One aspartate gives this site its character. It lies on an edge strand of the target, between an isoleucine and a leucine, so a binder that reaches for its charge must also satisfy greasy neighbors. The target is a DUF2442 domain-containing protein from Cytophagales, and its sequence may be one domain of a longer chain.

Target sequence: MHAIIDIIHIEPFKLTLKFESGEIRNVDLQKKLIEWGENPKSKFADLKEPKNFLKVKIDPEFQSLVWDNGIDLCPDFLFELGI

The aspartate is Asp72. Around it lie a nonpolar patch (Trp36, Phe44, Leu73), an acidic patch (Glu20, Asp59, Glu61), and a stretch from Met1 to Ala3 that sits near Cys74 and Pro75. The binder is a nanobody, numbered here sequentially along its chain.

Starting design: QVQLQESGGGLVQAGGSLRLSCAASGNIFRIYAMGWYRQAPGKEREFVAGIMGSYTKAADSVKGRFTISRDNAKNTVYLQMNSLKPEDTAVYYCAAKVPFERNKYWGQGTQVTVSS

Computed backbone of the complex, before any changes:
Amino acid sequence: MHAIIDIIHIEPFKLTLKFESGEIRNVDLQKKLIEWGENPKSKFADLKEPKNFLKVKIDPEFQSLVWDNGIDLCPDFLFELGI
Amino acid sequence: QVQLQESGGGLVQAGGSLRLSCAASGNIFRIYAMGWYRQAPGKEREFVAGIMGSYTKAADSVKGRFTISRDNAKNTVYLQMNSLKPEDTAVYYCAAKVPFERNKYWGQGTQVTVSS
């Protein structure tokens, strides 16, 4: 399990994340957003809009990533997807 | 479908200790984080402590007094509450988070009453 302690850099649709271990990983979500957001009614489709994607925050209680529209991405998923 | 059941609440004198348990069942392999919240009468539900893997966090108001831990074999999370104060009196709720959902799964709550 890999708690996220900092978002170092954000751009559509990439994140640079610092984990509690001290590791820094670059996470590219573009392919996942295309796949998950195929349904235009999906909350993932909303995140393909750059202004919505950029509003990501760290959940201060559980150290996951959350967006205003209700999407929550698990830190282990982000760690494994990152390089 | 995740179900959470709290236990271990009760009446305790100030300065005393209690240990709360939260057993998870159902689709538990989707749970990536669990935590405790509390709600005193007439107040908003507030975060107490959370656990995700080896990472733990406690609210400032309970830091140093409350410790969260997990027994993965039993799918159970514990809240060890030491040096209890009357202000800790509340219903304590267990919560669980699953991926892709901002909303949490909640238990029924367990009453903790700390007498002076």

In the starting design, Tyr32 in CDR1 hydrogen-bonds to target Ser64 and Asp72, and Lys97 in CDR3 forms salt bridges with Asp59 and Asp72. Phe100, also in CDR3, fills the nonpolar patch. All structures here are computed models, and each variant is judged by how well its modelled interface scores; nothing has been measured.

The starting design is the first reference. The first variant puts alanine in place of Arg102, in CDR3, and it ranks worse. In the reference, Arg102 hydrogen-bonds to the backbone of target Trp67, packs against Gly70 and pairs backbone to backbone with Gly70. The variant's model settles on no dependable placement, so its new contacts can't be read. Alanine has no polar side chain to replace the bond to Trp67, which probably contributes to the loss.

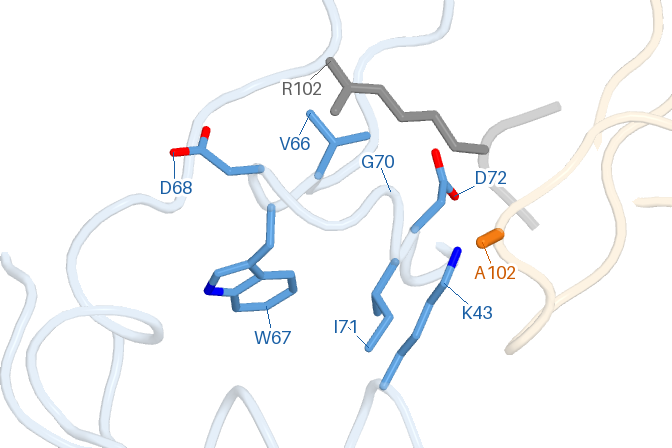
Alanine (orange) in place of Arg102 (gray), with target residues (blue) including Trp67, Asp68 and Gly70. Only one of the repeated predictions is pictured each time, with dashes for its possible hydrogen bonds; the discussion ignores those that don't recur across predictions.

The next variant has tyrosine in place of Ala33, in CDR1, and is expected to hurt binding badly. Ala33 is a small residue resting against target Phe62. The tyrosine version gives no trustworthy pose. Size is the likely problem: a bulky ring has to fit where a methyl group sat.

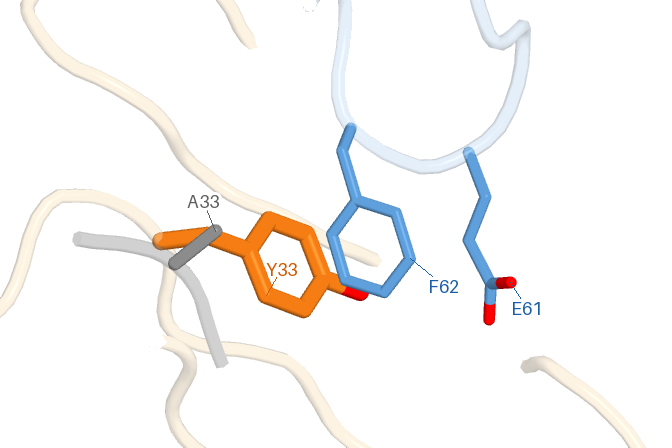
Tyrosine in place of Ala33, beside target Glu61 and Phe62.

Two CDR2 mutations come together next: leucine in place of Ile51 and aspartate in place of Lys57. The variant scores below the reference. Ile51 only grazes target Phe62, while Lys57 hydrogen-bonds to the backbone of Pro60. No reliable arrangement emerges for the variant. The charge reversal is the likelier culprit, since it sets an acid near target Glu61, but the pair is not separated.

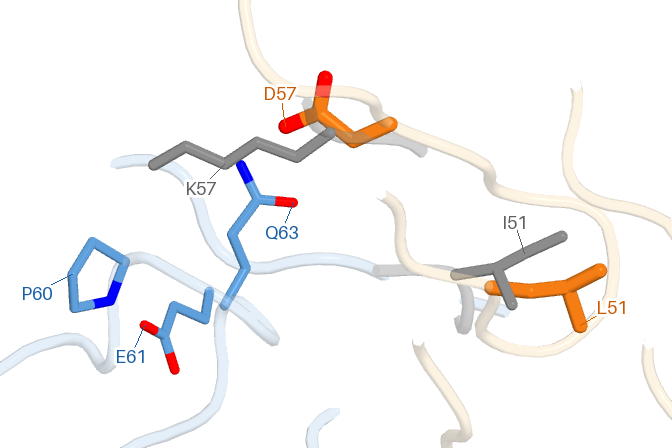
Aspartate in place of Lys57 and leucine in place of Ile51, near target Pro60, Glu61 and Gln63.

Arginine in place of Lys57 now joins alanine in place of Arg102, and predicted affinity decreases. The first mutation keeps the positive charge near the acidic patch; the second again removes the side chain that bonds to the backbone of Trp67. The model is too uncertain to show what either new residue does. The result matches the alanine mutation alone, so the arginine at 57 offers no visible rescue here.

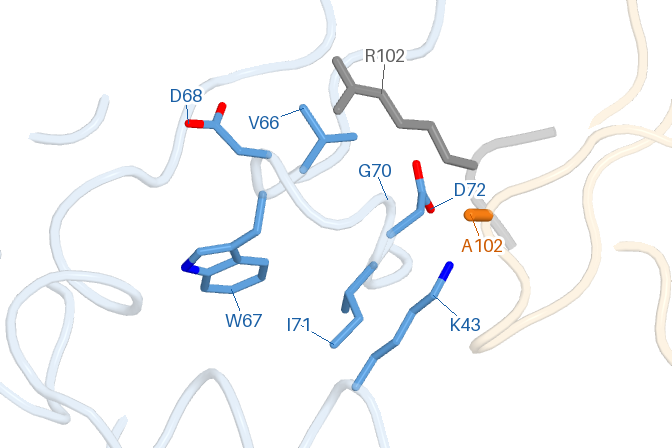
Alanine in place of Arg102, with target Lys43, Trp67, Asp68 and Gly70 among the residues drawn.

The next variant pairs asparagine in place of Tyr32 with the same alanine in place of Arg102. It ranks far worse. Tyr32 packs on Ser64, Cys74 and Pro75 besides its hydrogen bonds to Ser64 and Asp72, and asparagine is too small to cover that much surface. With both residues changed and no confident placement, the blame can't be divided.

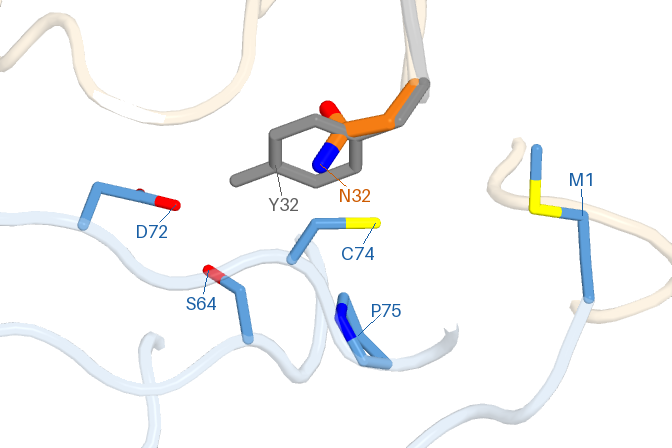
Asparagine in place of Tyr32, the variant laid onto the reference's pose, near target Ser64, Asp72 and Pro75.

Valine in place of Tyr32 tests that position by itself, and it is predicted to impair binding. The tyrosine's contacts are those just described, and the valine model again yields no pose to rely on. Valine's side chain cannot hydrogen-bond, so it has nothing polar to offer Asp72, a plausible reason for the drop.

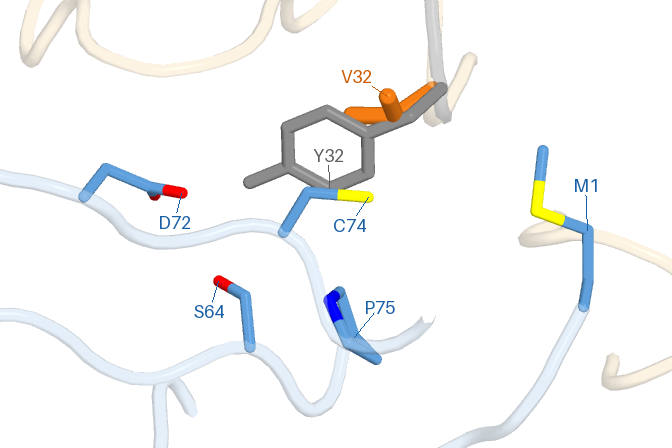
Valine in place of Tyr32, the variant laid onto the reference's pose, near target Ser64, Asp72, Cys74 and Pro75.

Serine in place of Gly35, in CDR1, comes with arginine in place of Phe100. This variant ranks worse. Gly35 hardly meets the target, whereas Phe100 packs on Trp36, Phe44 and Leu73 and shares a backbone hydrogen bond with Asp72. The predicted complex is not well defined. A charged side chain is a poor substitute for an aromatic one in a nonpolar patch, which probably matters more than the serine, though the two are not tested apart.

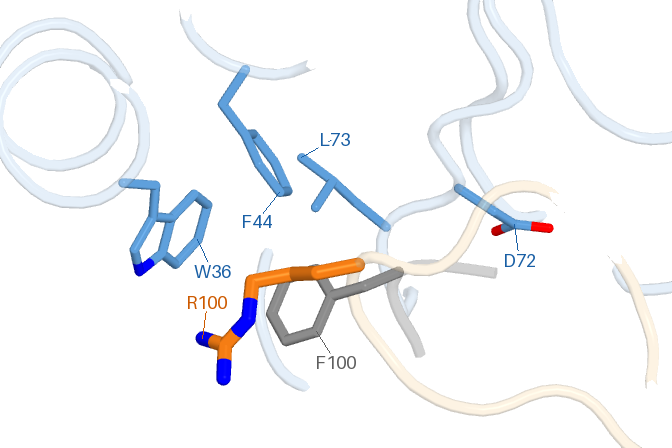
Arginine in place of Phe100, facing target Trp36, Phe44, Asp72 and Leu73.

Next, arginine in place of Lys57 is combined with phenylalanine in place of Pro99, in CDR3. The variant scores about level with the reference and is not carried forward. This time the model is readable. Arg57 keeps the hydrogen bond to the backbone of Pro60 and adds one to that of Glu61, while Phe99 packs on Cys74, where Pro99 had only brushed Asp72. Met52 gives up its packing on Ala3. The gains look real in the model, yet they bring no predicted advantage.

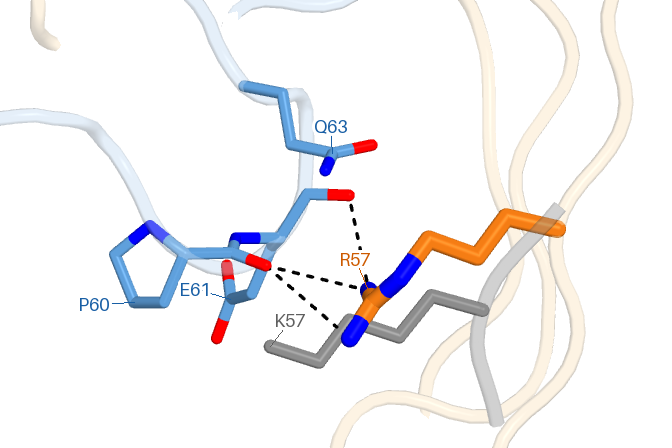
Arginine in place of Lys57, near target Pro60, Glu61 and Gln63.

Asparagine in place of Tyr32 then meets arginine in place of Lys57. The pair is predicted to improve binding and becomes the new reference. The binder shifts on the target. Asn32 only skims Asp72, so Tyr32's contacts are largely given up, but Arg57 now forms a salt bridge with Glu20, hydrogen-bonds to Gln63 and packs on Phe62 and Gln63. Opposite charges meeting at Glu20 probably help. Neither mutation has been tried alone, so the credit stays shared.

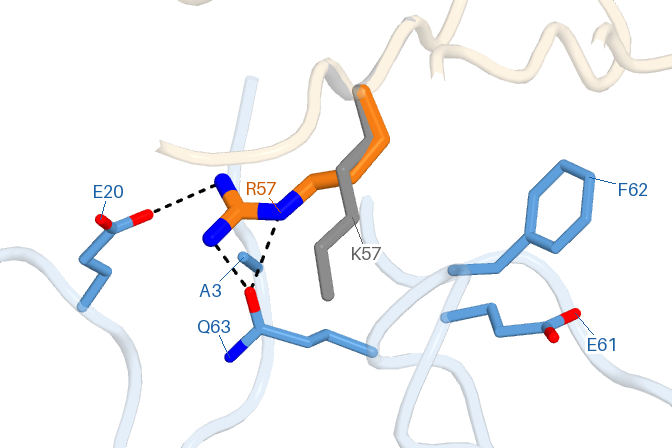
Arginine in place of Lys57, the old binder laid onto the new pose, with target Glu20, Phe62 and Gln63 among the residues drawn.

On this new reference, leucine in place of Tyr55, in CDR2, is paired with valine in place of Pro99. The variant ranks far worse. Tyr55 packs on Met1, Ala3, Cys74, Pro75 and Asp76 and hydrogen-bonds to the backbone of Phe62; Leu55 keeps only Met1 and Pro75. Arg57 also loses its salt bridge with Glu20. Residue 99 grazes Gly70 before and after. Leucine lacks the hydroxyl group and the ring, so position 55 is the likelier source of the loss, though not a proven one.

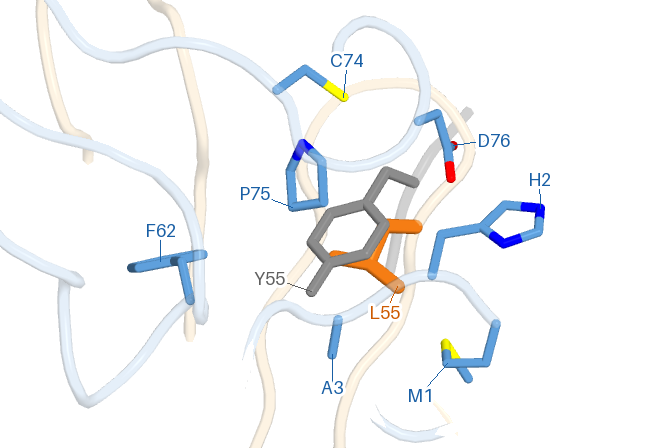
Leucine in place of Tyr55, among target residues including Met1, Ala3, Phe62, Pro75 and Asp76.

Alanine in place of Arg102 is tried once more, now alone on the shifted pose, and it scores below the reference. Here Arg102 hydrogen-bonds to the backbone of Asp68, and Ala102 holds no lasting contact with the target. Losing that polar side chain is the simplest explanation.

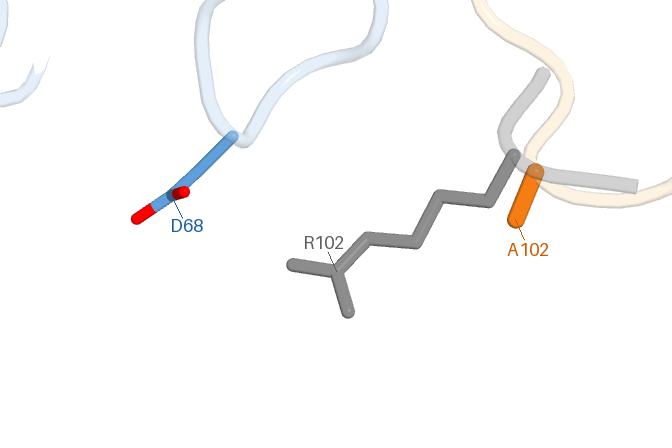
Alanine in place of Arg102, near target Asp68.

Valine in place of Ile51 and tyrosine in place of Phe100 follow, with no clear change in predicted affinity, so the reference stands. Val51 grazes Phe62 just as Ile51 did. Tyr100 packs on the same residues as Phe100: Lys43, Phe44 and Ile71. Both mutations are conservative, and keeping an aromatic ring at 100 probably explains the flat result.

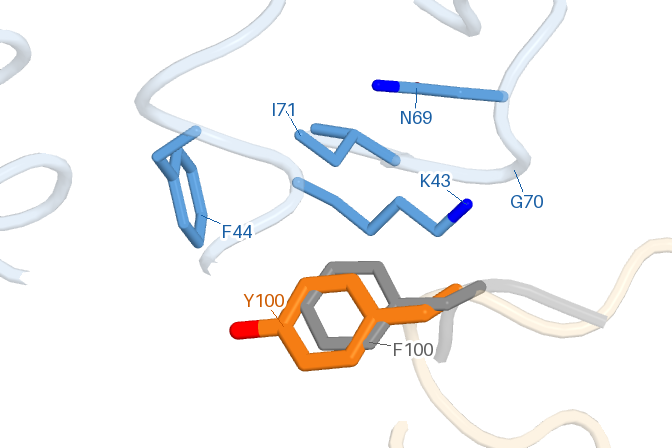
Tyrosine in place of Phe100, with target Lys43, Phe44 and Ile71 among the residues drawn.

Phenylalanine in place of Pro99 now stands alone, and it ranks better, so it is carried forward. The contacts don't explain why. Pro99 barely reaches Gly70, and Phe99 shows no steady contact with the target at all in this model.

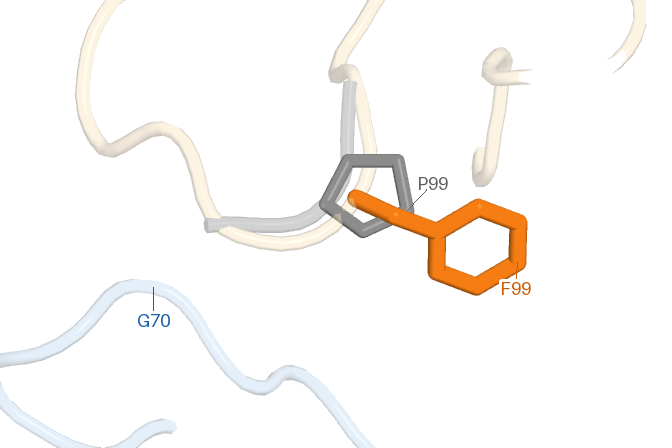
Phenylalanine in place of Pro99, near target Gly70.

Alanine in place of Ser54, in CDR2, is joined by glutamate in place of Lys104, at the end of CDR3. The variant is expected to hurt binding severely. Ser54 scarcely meets Met1, but Lys104 forms a salt bridge with target Glu61. The variant has no dependable pose. Glutamate would set like charge against like at Glu61, the probable main fault, although the serine change is not ruled out.

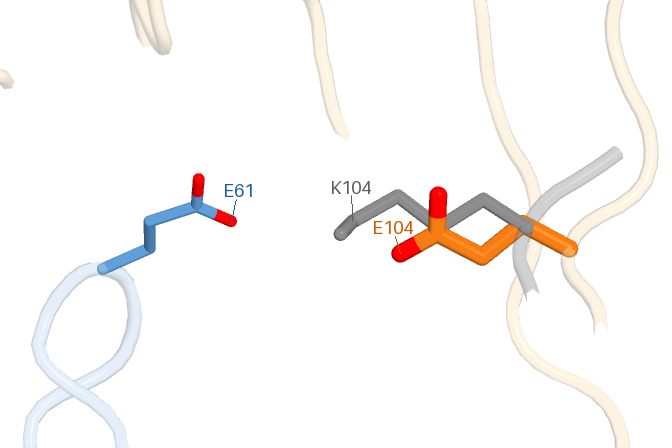
Glutamate in place of Lys104, facing target Glu61.

Aspartate in place of Val98, in CDR3, is tested by itself, and predicted affinity decreases. Neither residue makes steady contact with the target, so the effect appears indirect. Next door, Lys97 loses its salt bridge with Asp59 and its packing on Phe62, and Phe47 also leaves Phe62. Tyr55 gains that contact, which does not make up the difference.

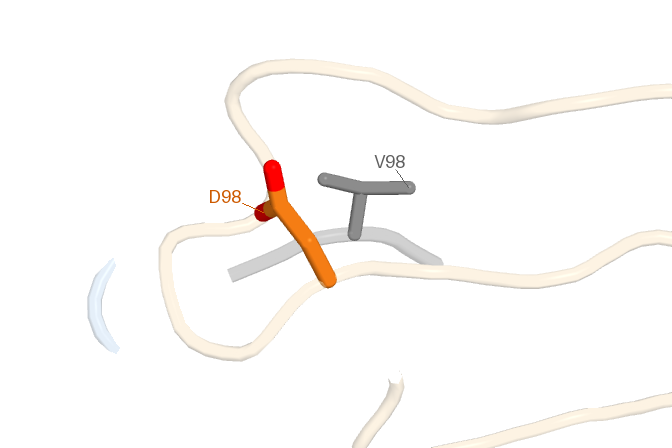
Aspartate in place of Val98, with no target residue close enough to be drawn.

The same aspartate in place of Val98 returns, this time with alanine in place of Arg102. The variant ranks far better and becomes the reference. Asp98 still makes no steady contact, and Lys97 again lets go of Asp59 and Phe62, but Lys97 now packs on Gly70 and hydrogen-bonds to its backbone. Ala102 packs on Gly70 and Ile71, where Arg102 had only grazed Asp68 and Gly70. A small nonpolar residue suits that spot in this pose. The aspartate alone scores worse, so the gain needs the alanine; whether the alanine needs the aspartate is untested on this reference.

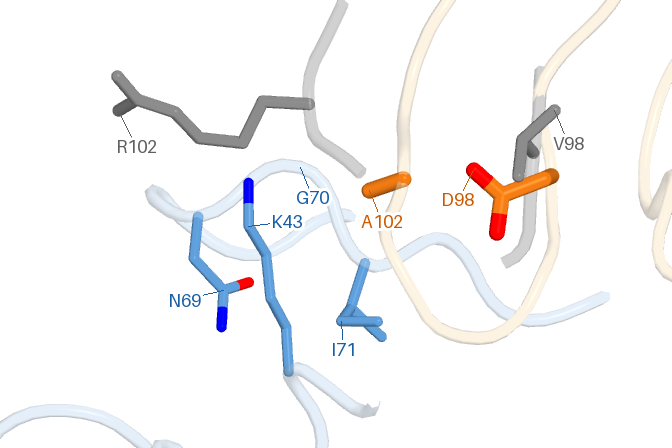
Alanine in place of Arg102 and aspartate in place of Val98, the old binder laid onto the new pose, near target Lys43, Asn69, Gly70 and Ile71.

This variant is the overall best, and it is predicted to bind far better than the starting design. It carries Asn32, Arg57, Asp98, Phe99 and Ala102.

Final design: QVQLQESGGGLVQAGGSLRLSCAASGNIFRINAMGWYRQAPGKEREFVAGIMGSYTRAADSVKGRFTISRDNAKNTVYLQMNSLKPEDTAVYYCAAKDFFEANKYWGQGTQVTVSS

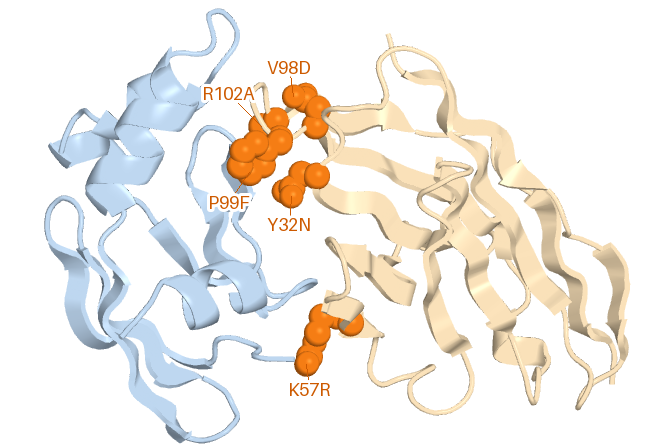
The whole final complex, target pale blue and binder pale orange, with the side chains that differ from the starting design as orange spheres.

In the final model, CDR3 carries much of the interface, and the predictions favor aromatic side chains at 99 and 100. Phe99 now packs on Trp36, Phe44 and Leu73, and Phe100 on Trp36, Asn39, Ser42 and Phe44. Tyrosine at 100 looks tolerable; arginine there comes with a loss. Phenylalanine at 99 helps alone on one reference but brings no gain beside Arg57 on the starting design, so its value depends on its surroundings.

The acidic residues call for positive charge. Lys97 reaches Asp72, and Arg57 reaches Glu20. Arginine at 57 appears in the better-ranked designs but never proves itself alone, and an acid at 57 or 104 is best avoided, with the caution that both were tried only in company.

In CDR2, Tyr55 is worth keeping: it spans Met1, Ala3 and Pro75 and bonds to the backbone of Phe62. In CDR1, position 33 wants something small against Phe62. Position 32 favors a residue that can hydrogen-bond near Asp72: Asn32 bonds to that residue's backbone in the final model, while valine is predicted to be worse than tyrosine.

Position 102 teaches the most caution. Alanine there ranks worse alone on two references, and worse again in two pairings, yet it belongs to the best design once Phe99 and Asp98 are present. A mutation that fails on one pose deserves another look after the pose or its neighbors change.